# A nanobody against DndE

The surface covered by this nanobody (VHH) lay mainly on helices of its target, the DNA sulfur modification protein DndE from the Terrabacteria group. It mixed charged side chains with aromatic and aliphatic ones.

Target: MVFKLKTSKETMRVFNDISANIHLQPFALAKIAIALSIRESAELDADSFNTDTDGLELNRQTITGEYDDLFKALIINKNGCDLSEEEYFPKYLKAHLDRGAKLLYAEYKYSGSNFYNHLANLDRSI

Starting nanobody: DVQLQESGGGLVQAGGSLRLSCAASGSISKFYAIGWWRQAPGKEREFVARITRSGRIALADSVKGRFTISIDSAENTLALQMNRLKPEDTAVYYCFAYLNTEYWGQGTQVTVSS

Predicted structure:
């Protein structure tokens, strides 16, 4: 059973950049990223599942925490069929995390001076 | 591996209009963000406008109400319609896309004369 997840190198770069400017911790950014990816209407594709593991090492309890059952239920519902623990956490949750980091970075980096307002709007859209 | 090519720049009178286009070597729908930045002489590159993959549009305050950003899916191009141009809009305009890293075009010159 896997209780740790390694993000892509890009996800690490994204979270480090955002953390330096906004003072949100990687575990908070991880939750936001996963939520954004679950809400994304497009399904995960092959590229989403082929991200590297050269990034941050995060514990399951710090990534999802008290929301783990909720994230699992949402991901299974979006997938359309059940997932084993070895599929859910190291595969699907990682894919959503790495895709979500890209979605979050697109809003963060290219929002000009109003990122906090954009982040608040993203939160309301989740 | 992603290439971006801007077009439509030129010289225009103040109050005039220009339409910039950016052609991408791959499907524009795959980018997480695509947009425009500009750089005036002696100044830092500044944000102009972008569209995210979910369709969220952001514009710099200095261009709101004058500039419109859009994607033509059939042509696989990004466009920037620039209306009521001012001398302050004079800059090199860069197409920008985000996928696995940041990609930039070569830039196109826009010059707005008094």
């Amino acid at each position: 059973m896997v209780f740790k997840l390694k993000t892509s190198k890009e996800t690490m770069r994204v979270f480090n950049d955002i953390s330096a400017n906004i003072h949100l911790q990687p575990f908070a950014l991880a939750k936001i990223a996963i939520a954004l990816s679950i809400r994304e209407s497009a399904e995960l594709d092959a590229d989403s599942f082929n991200t590297d593991t050269d990034g941050l090492e995060l514990n399951r309890q710090t990534i999802t925490g008290e929301y783990d059952d909720l994230f699992k239920a949402l991901i299974i519902n979006k997938n359309g069929c059940d997932l084993s623990e070895e599929e859910y956490f190291p595969k699907y949750l990682k894919a959503h995390l790495d895709r979500g980091a890209k979605l979050l970075y697109a809003e963060y980096k290219y929002s000009g001076s109003n990122f906090y307002n954009h982040l608040a709007n993203l939160d309301r859209s989740i | 591996d992603v290439q971006l090519q801007e077009s439509g720049g030129g010289l225009v009178q103040a109050g005039g209009s220009l339409r910039l286009s950016c052609a991408a070597s791959g499907s524009i729908s795959k980018f997480y963000a695509i947009g425009w930045w500009r750089q005036a002489p002696g100044k830092e590159r500044e944000f102009v406008a972008r569209i995210t993959r979910s369709g969220r549009i952001a514009l710099a305050d200095s261009v709101k109400g004058r500039f419109t950003i859009s994607i033509d899916s059939a042509e696989n191009t990004l466009a920037l319609q620039m209306n009521r141009l001012k001398p302050e809009d004079t800059a090199v305009y860069y197409c920008f896309a985000y996928l696995n890293t940041e990609y930039w075009g070569q830039g196109t010159q826009v010059t707005v004369s008094s």

Numbering is sequential along each chain, with no antibody scheme. Every swap was made in the nanobody, and each variant was built on, and compared with, the running best. All structures and binding effects were calculated, and only experiments could confirm them.

## CDR2 and the target's Glu107

The first variant combined Arg50→Glu and Arg53→Asn in CDR2. Arg50 had formed a salt bridge with target Glu107, lain against Tyr110 and hydrogen-bonded to its backbone, while Arg53 had grazed target Glu40 and Ala42. Predicted binding was greatly reduced, and no reliable complex emerged. Placing a carboxylate near Glu107 may have caused repulsion, though neither swap was tested alone.

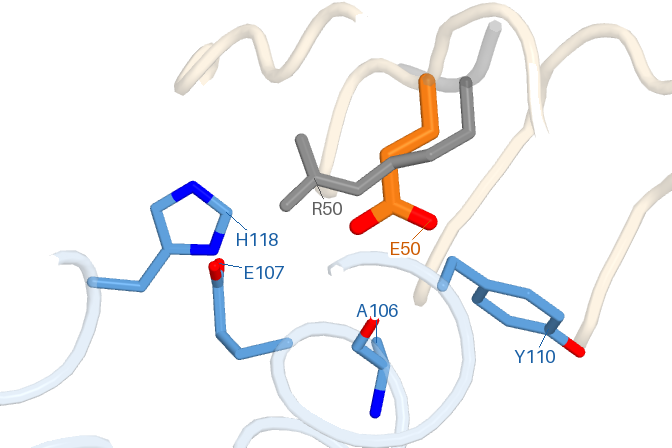
Arg50→Glu near target Glu107 and Tyr110, with the old side chain gray, the new one orange and target residues blue. Here and below, any dashes link polar atoms that lie close in one sampled model; some don't hold up in repeat predictions, and the text doesn't count them.

## CDR1 and the target helix around Lys102

Tyr32→Gln in CDR1 came with Asn100→Asp in CDR3. Tyr32 had rested on target Arg99, Lys102 and Leu103, whereas Asn100 had only brushed target Glu10 and Lys102. The variant scored far below the running best and could not be placed with confidence. Arginine and lysine have long nonpolar stems, which a ring plausibly covered better than glutamine could.

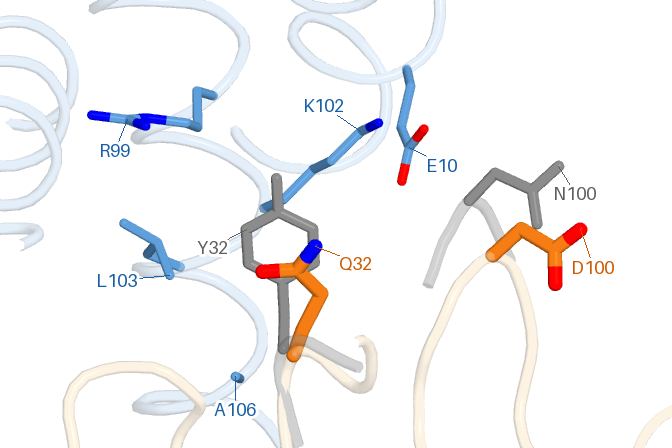
Tyr32→Gln and Asn100→Asp, with target Glu10, Arg99, Lys102 and Leu103.

Tyr32→Ile was paired with Tyr98→His. In CDR3, Tyr98 had hydrogen-bonded to target Glu10 and pressed against Glu10, Lys102, Tyr105 and Tyr110. The calculation strongly disfavored the pair and gave no dependable pose. Both replacements were smaller, so lost coverage was a possible cause.

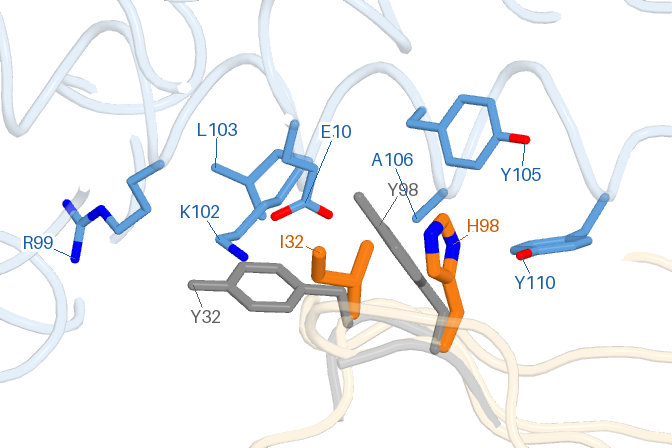
Tyr98→His and Tyr32→Ile laid onto the earlier design's pose, with target Glu10, Lys102, Leu103 and Tyr105.

Tyr32→Trp enlarged the ring over target Leu103, while Arg56→Trp replaced a CDR2 residue that had touched target Leu122 and hydrogen-bonded to Ser125. Predicted binding was reduced, and the binder's position became uncertain. Either bulky indole may have fitted poorly.

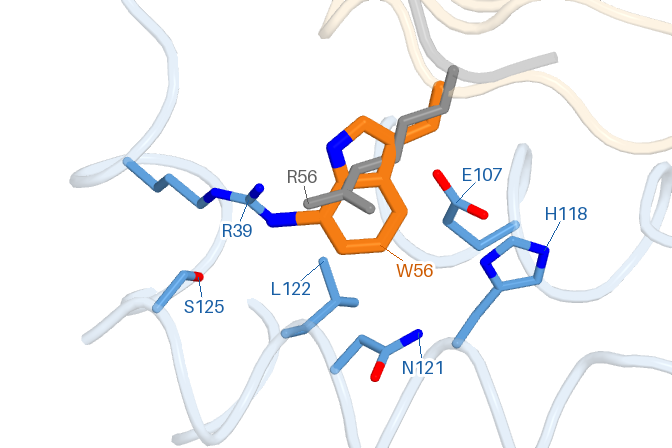
Arg56→Trp, with target His118, Leu122 and Ser125.

Tyr32→Leu and Tyr98→Phe altered the tyrosines flanking target Lys102. Together they were predicted to be severely damaging, with no trustworthy pose. Phenylalanine lacks the hydroxyl for a hydrogen bond to target Glu10, but the loss of the ring at 32 could equally have been responsible.

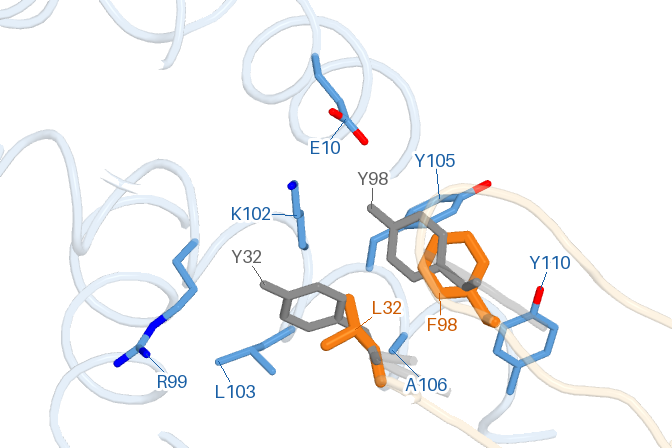
Tyr98→Phe and Tyr32→Leu, with target Glu10, Lys102, Leu103 and Tyr105.

Tyr32→Glu put an acid near target Arg99 and Lys102, and Phe96→Ser removed a CDR3 ring that had leaned on target Tyr110. The variant scored far below the running best and lacked a credible binding mode. Any charge attraction apparently failed to offset the lost packing.

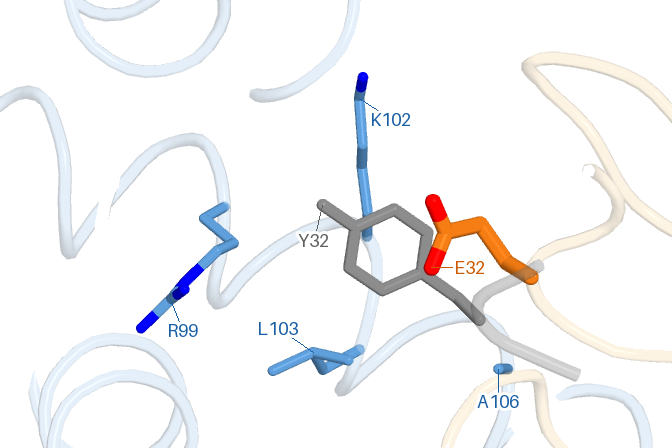
Tyr32→Glu, with target Arg99, Lys102 and Leu103.

## The loops around the target's Ala106 and Tyr110

Phe96→Tyr added a hydroxyl to the ring beside target Tyr110, and Thr101→Gly trimmed a CDR3 residue with no lasting target contact. The pair was predicted to be advantageous and became the running best.

Neither new residue held a steady contact. Elsewhere, binder Thr52 settled against target Glu107, binder Ser54 hydrogen-bonded to it, and binder Arg50 bonded to the backbone of target Lys109. Arg50 lost its salt bridge, and binder Ala33 drew back from target Ala106 and Tyr110. These shifts did not clearly explain the gain.

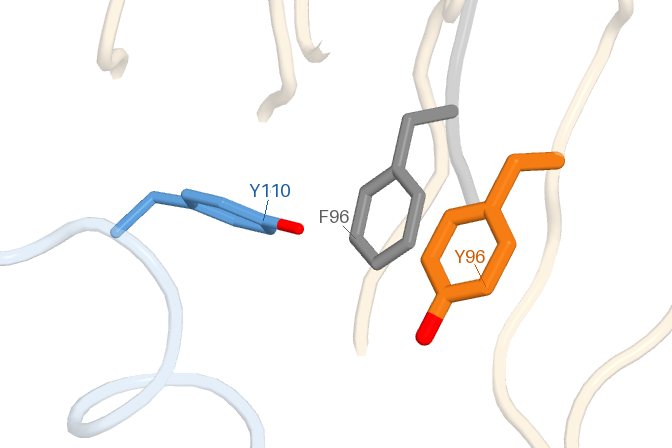
Phe96→Tyr beside target Tyr110.

Thr52→Leu accompanied Tyr98→Val. Thr52 had fitted against target Ala106 and Glu107, hydrogen-bonding to the latter, and Tyr98 had still engaged target Glu10, Lys102 and Tyr105. Predicted binding was sharply reduced, with no convincing complex. Each swap removed a hydroxyl that could partner a glutamate, so either may have contributed.

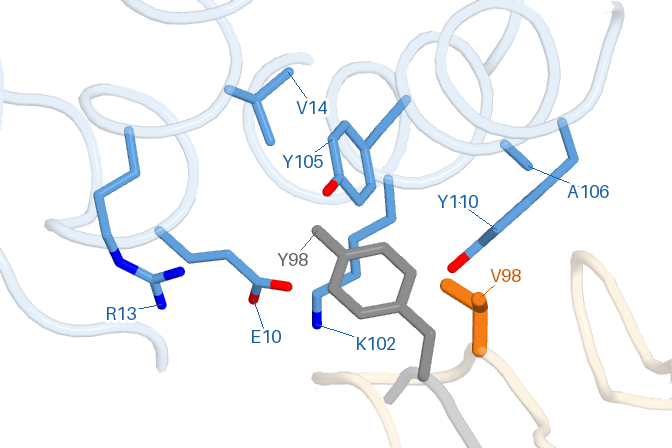
Tyr98→Val, with target Glu10, Lys102 and Tyr105.

Tyr32→Thr shortened the side chain on target Arg99, Lys102 and Leu103. Its companion, Arg56→Gly, removed one that by now formed a salt bridge with target Glu107 and both touched and hydrogen-bonded to His118. The calculation heavily disfavored this variant and left its placement unresolved, plausibly because two separate patches lost support.

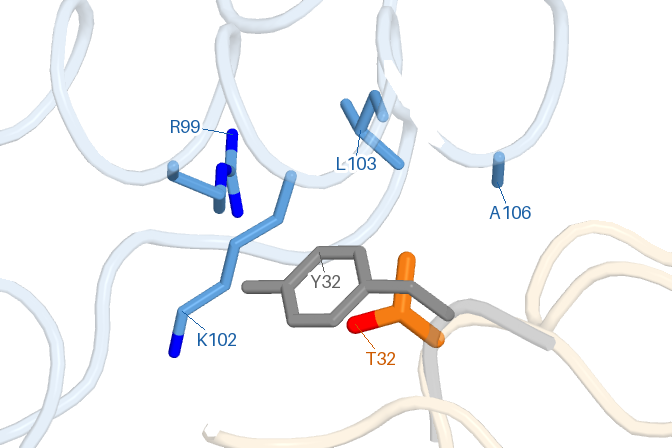
Tyr32→Thr, with target Arg99, Lys102 and Leu103.

Arg50→Ile and Ala58→Tyr both lay in CDR2. Arg50 had been hydrogen-bonded to the backbone of target Lys109, and Ala58 had scarcely reached target Tyr110. The modelled interface improved, and both swaps were carried forward.

Ile50 lay against Tyr110, while Tyr58 covered target Tyr110, Ser111 and His118 and hydrogen-bonded to Glu107. Binder Lys30 also gained a salt bridge with target Asp45, and binder Arg53 met target Leu103. Fuller burial of Tyr110 probably helped, although the credit could not be divided between the swaps.

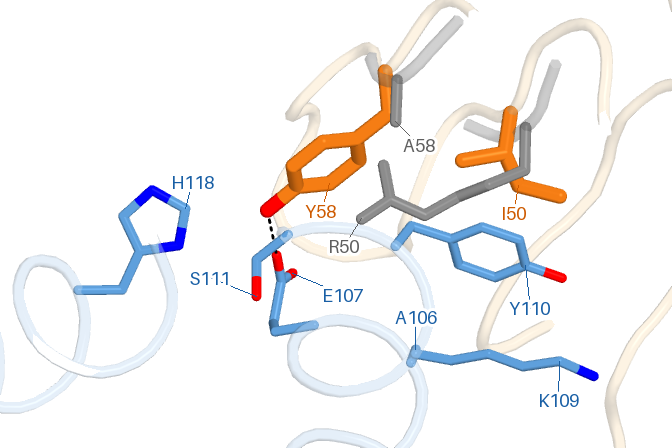
Ala58→Tyr and Arg50→Ile, with target Glu107, Tyr110, Ser111 and His118.

## The target's Glu40, Leu103 and their neighbors

Arg53→Ser was made alone. Arg53 had formed a salt bridge with target Glu40 and rested on Leu103, though close to the like charge of target Arg99. The variant scored below the running best. Serine kept only a glancing contact with Leu103, suggesting that arginine's ion pair and packing outweighed the nearby repulsion.

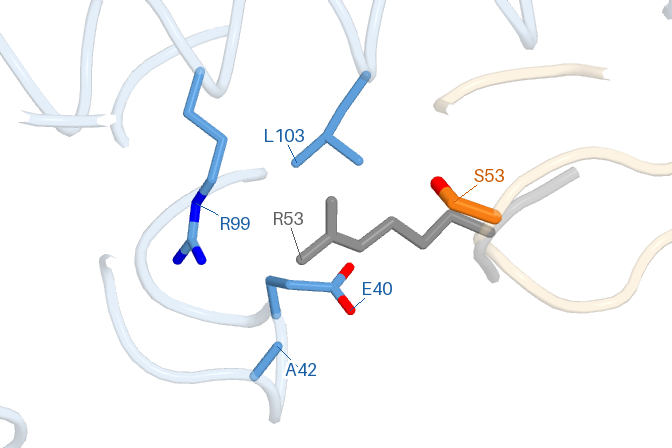
Arg53→Ser, with target Glu40, Arg99 and Leu103.

Ala33→Arg lengthened a CDR1 residue that had only skimmed target Ala106 and Tyr110. It was predicted to be damaging. Yet the arginine lay along target Tyr105, Ala106 and Tyr110 and hydrogen-bonded to the backbone of Ala106, and binder Leu99 gained a backbone hydrogen bond to target Lys102. The added contacts did not explain the result; burying a charge without an acidic partner may have cost more than they returned.

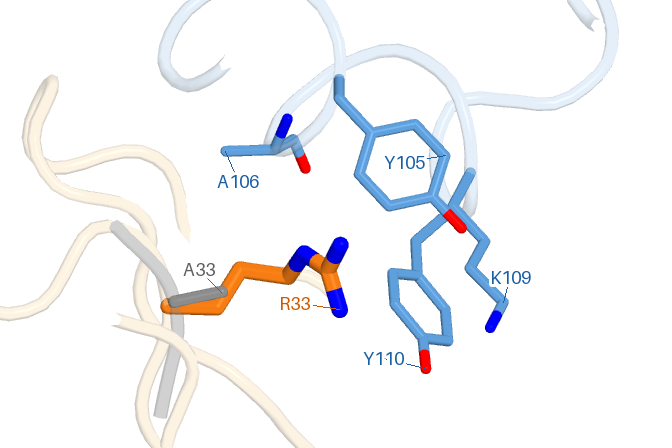
Ala33→Arg, with target Tyr105, Ala106 and Tyr110.

Tyr58→His and Tyr98→Trp changed the rings that had hydrogen-bonded to target Glu107 and Glu10, respectively. The modelled interface deteriorated greatly. His58 still touched target Tyr110 and Ser111 and bonded to the backbone of Tyr110, but lost Glu107 and His118. Trp98 lay on target Lys102, Tyr105 and Ala106 without engaging Glu10, and binder Lys30 lost its salt bridge. Aromatic packing alone seemed insufficient at one or both positions.

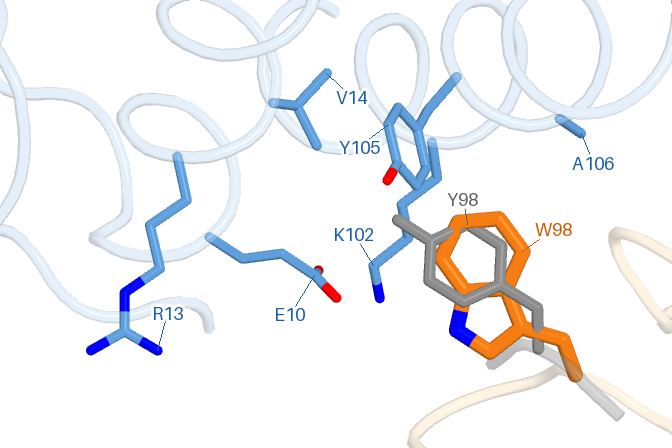
Tyr98→Trp, with target Glu10, Lys102, Tyr105 and Ala106.

Ser54→Leu replaced a CDR2 residue that had hydrogen-bonded to target Glu107. Predicted binding was improved, making this the running best. Leucine gave up the bond and nestled against target Leu103, Glu107 and Leu122. Covering that largely nonpolar patch was probably worth more, especially as other binder residues already partnered Glu107.

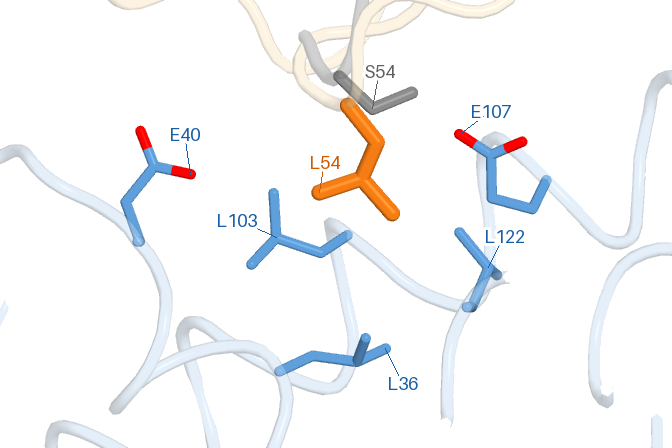
Ser54→Leu, with target Leu103, Glu107 and Leu122.

## The target's Asp45, His118 and the Tyr110 patch

Lys30→Glu reversed the CDR1 charge paired with target Asp45. Alongside it, Tyr58→Arg replaced the ring that had covered target Tyr110, Ser111 and His118 and hydrogen-bonded to Glu107 and His118. The variant scored far below the running best. Glu30 found no stable partner, Arg58 kept only Tyr110, and binder Phe47 lost contact with that ring. Losses at either site could have been responsible.

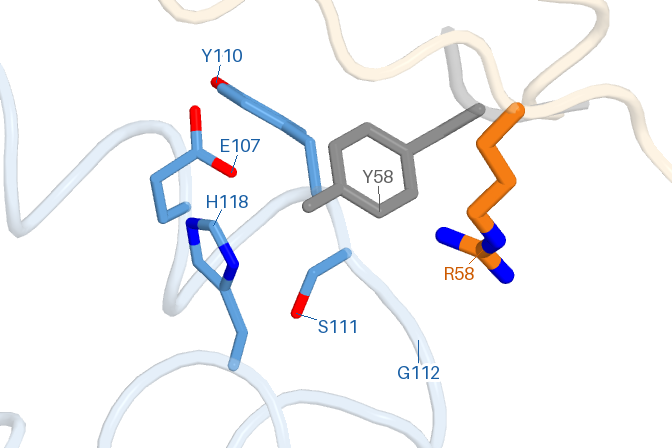
Tyr58→Arg, with target Glu107, Tyr110, Ser111 and His118.

Leu54→Ser and Tyr96→Phe restored two starting residues. Leu54 had contacted target Leu103, Glu107 and Leu122, while Tyr96 had lightly touched target Lys109 and Tyr110. The calculation disfavored the pair.

Ser54 regained its bond to Glu107, binder Phe96 and Ala33 met Tyr110, and binder Lys30 gained a salt bridge with target Asp47. However, binder Phe47 left Tyr110, and binder Glu102 lost a salt bridge with target Lys109. Given the earlier single swap at 54, losing the leucine probably contributed.

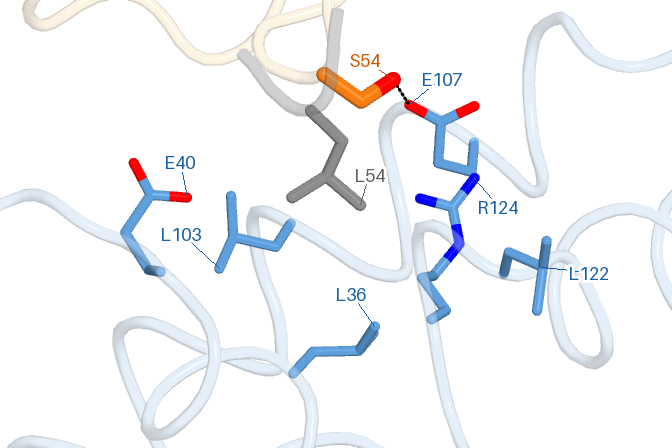
Leu54→Ser, with target Leu103, Glu107 and Leu122.

Ile50→Val shortened a side chain resting on target Tyr110, and Tyr96→Thr removed the ring at the edge of target Lys109 and Tyr110. The pair was predicted to be tolerated, scoring about level with the running best, and was not carried forward. Val50 still reached Tyr110, while Thr96 made no persistent contact. A ring at 96 thus seemed dispensable in this setting.

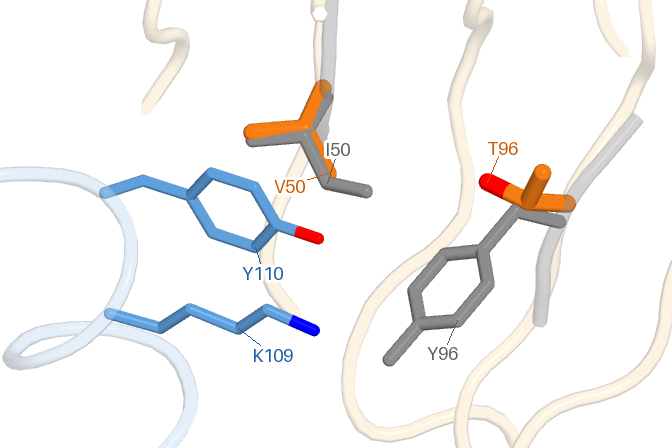
Ile50→Val and Tyr96→Thr, with target Lys109 and Tyr110.

Tyr32→Arg and Tyr58→Asp put charges in place of the rings on target Arg99, Lys102 and Leu103 and on target Glu107, Tyr110, Ser111 and His118, respectively. Predicted binding was greatly reduced, and no pose could be trusted. Each swap removed packing and would have brought like charges together, either of which may have mattered.

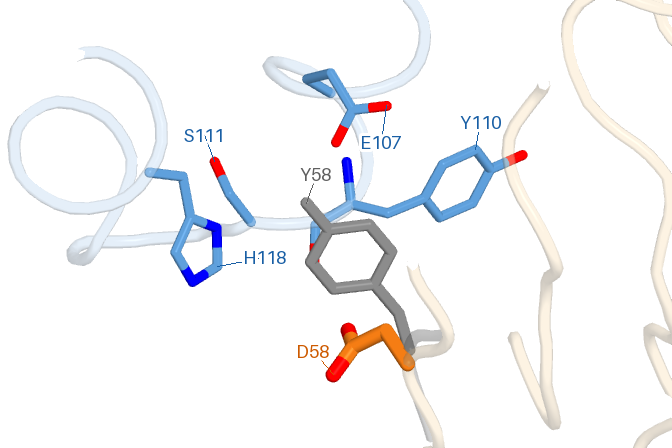
Tyr58→Asp laid onto the earlier design's pose, with target Glu107, Tyr110, Ser111 and His118.

## The whole interface

The best design overall carried Arg50→Ile, Ser54→Leu, Ala58→Tyr, Phe96→Tyr and Thr101→Gly. It scored far above the starting nanobody, and its interface was predicted with confidence.

Final nanobody: DVQLQESGGGLVQAGGSLRLSCAASGSISKFYAIGWWRQAPGKEREFVAIITRLGRIYLADSVKGRFTISIDSAENTLALQMNRLKPEDTAVYYCYAYLNGEYWGQGTQVTVSS

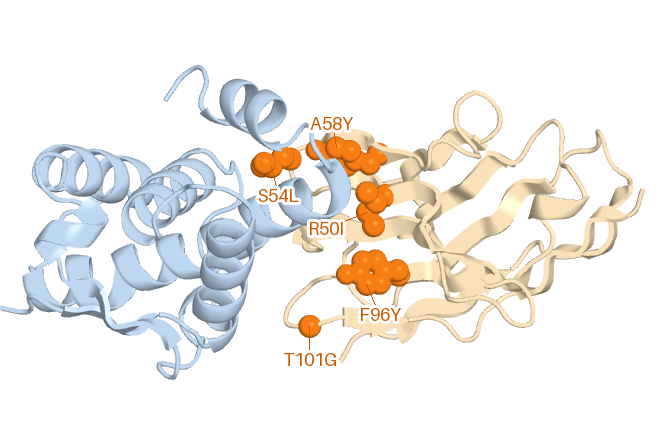
The whole final complex, with the target pale blue, the binder pale orange and side chains that differ from the start as orange spheres.

The predictions favored nonpolar cover for the target's Tyr110, supplied by binder framework residues Trp37 and Phe47, isoleucine or valine at 50, and Tyr58. Target Glu107 was partnered by binder Thr52, Arg56 and Tyr58. Single swaps gave the clearest preferences: leucine over serine at 54, between target Leu103 and Leu122; arginine over serine at 53, facing target Glu40; and alanine over arginine at 33.

The calculations also favored keeping binder Tyr32 over target Arg99, Lys102 and Leu103, Tyr98 bonded to target Glu10, and Tyr58 reaching target His118. Every variant that replaced one of these scored lower, although each carried a second swap. At the edges, binder Lys30 paired with target Asp45 and binder Glu102 with target Lys109, while position 96 appeared more permissive.

On these predictions, a binder should avoid giving up those three tyrosines, placing acids near the target's Glu107 or Asp45, or crowding a long charged side chain against its Ala106 and Tyr110.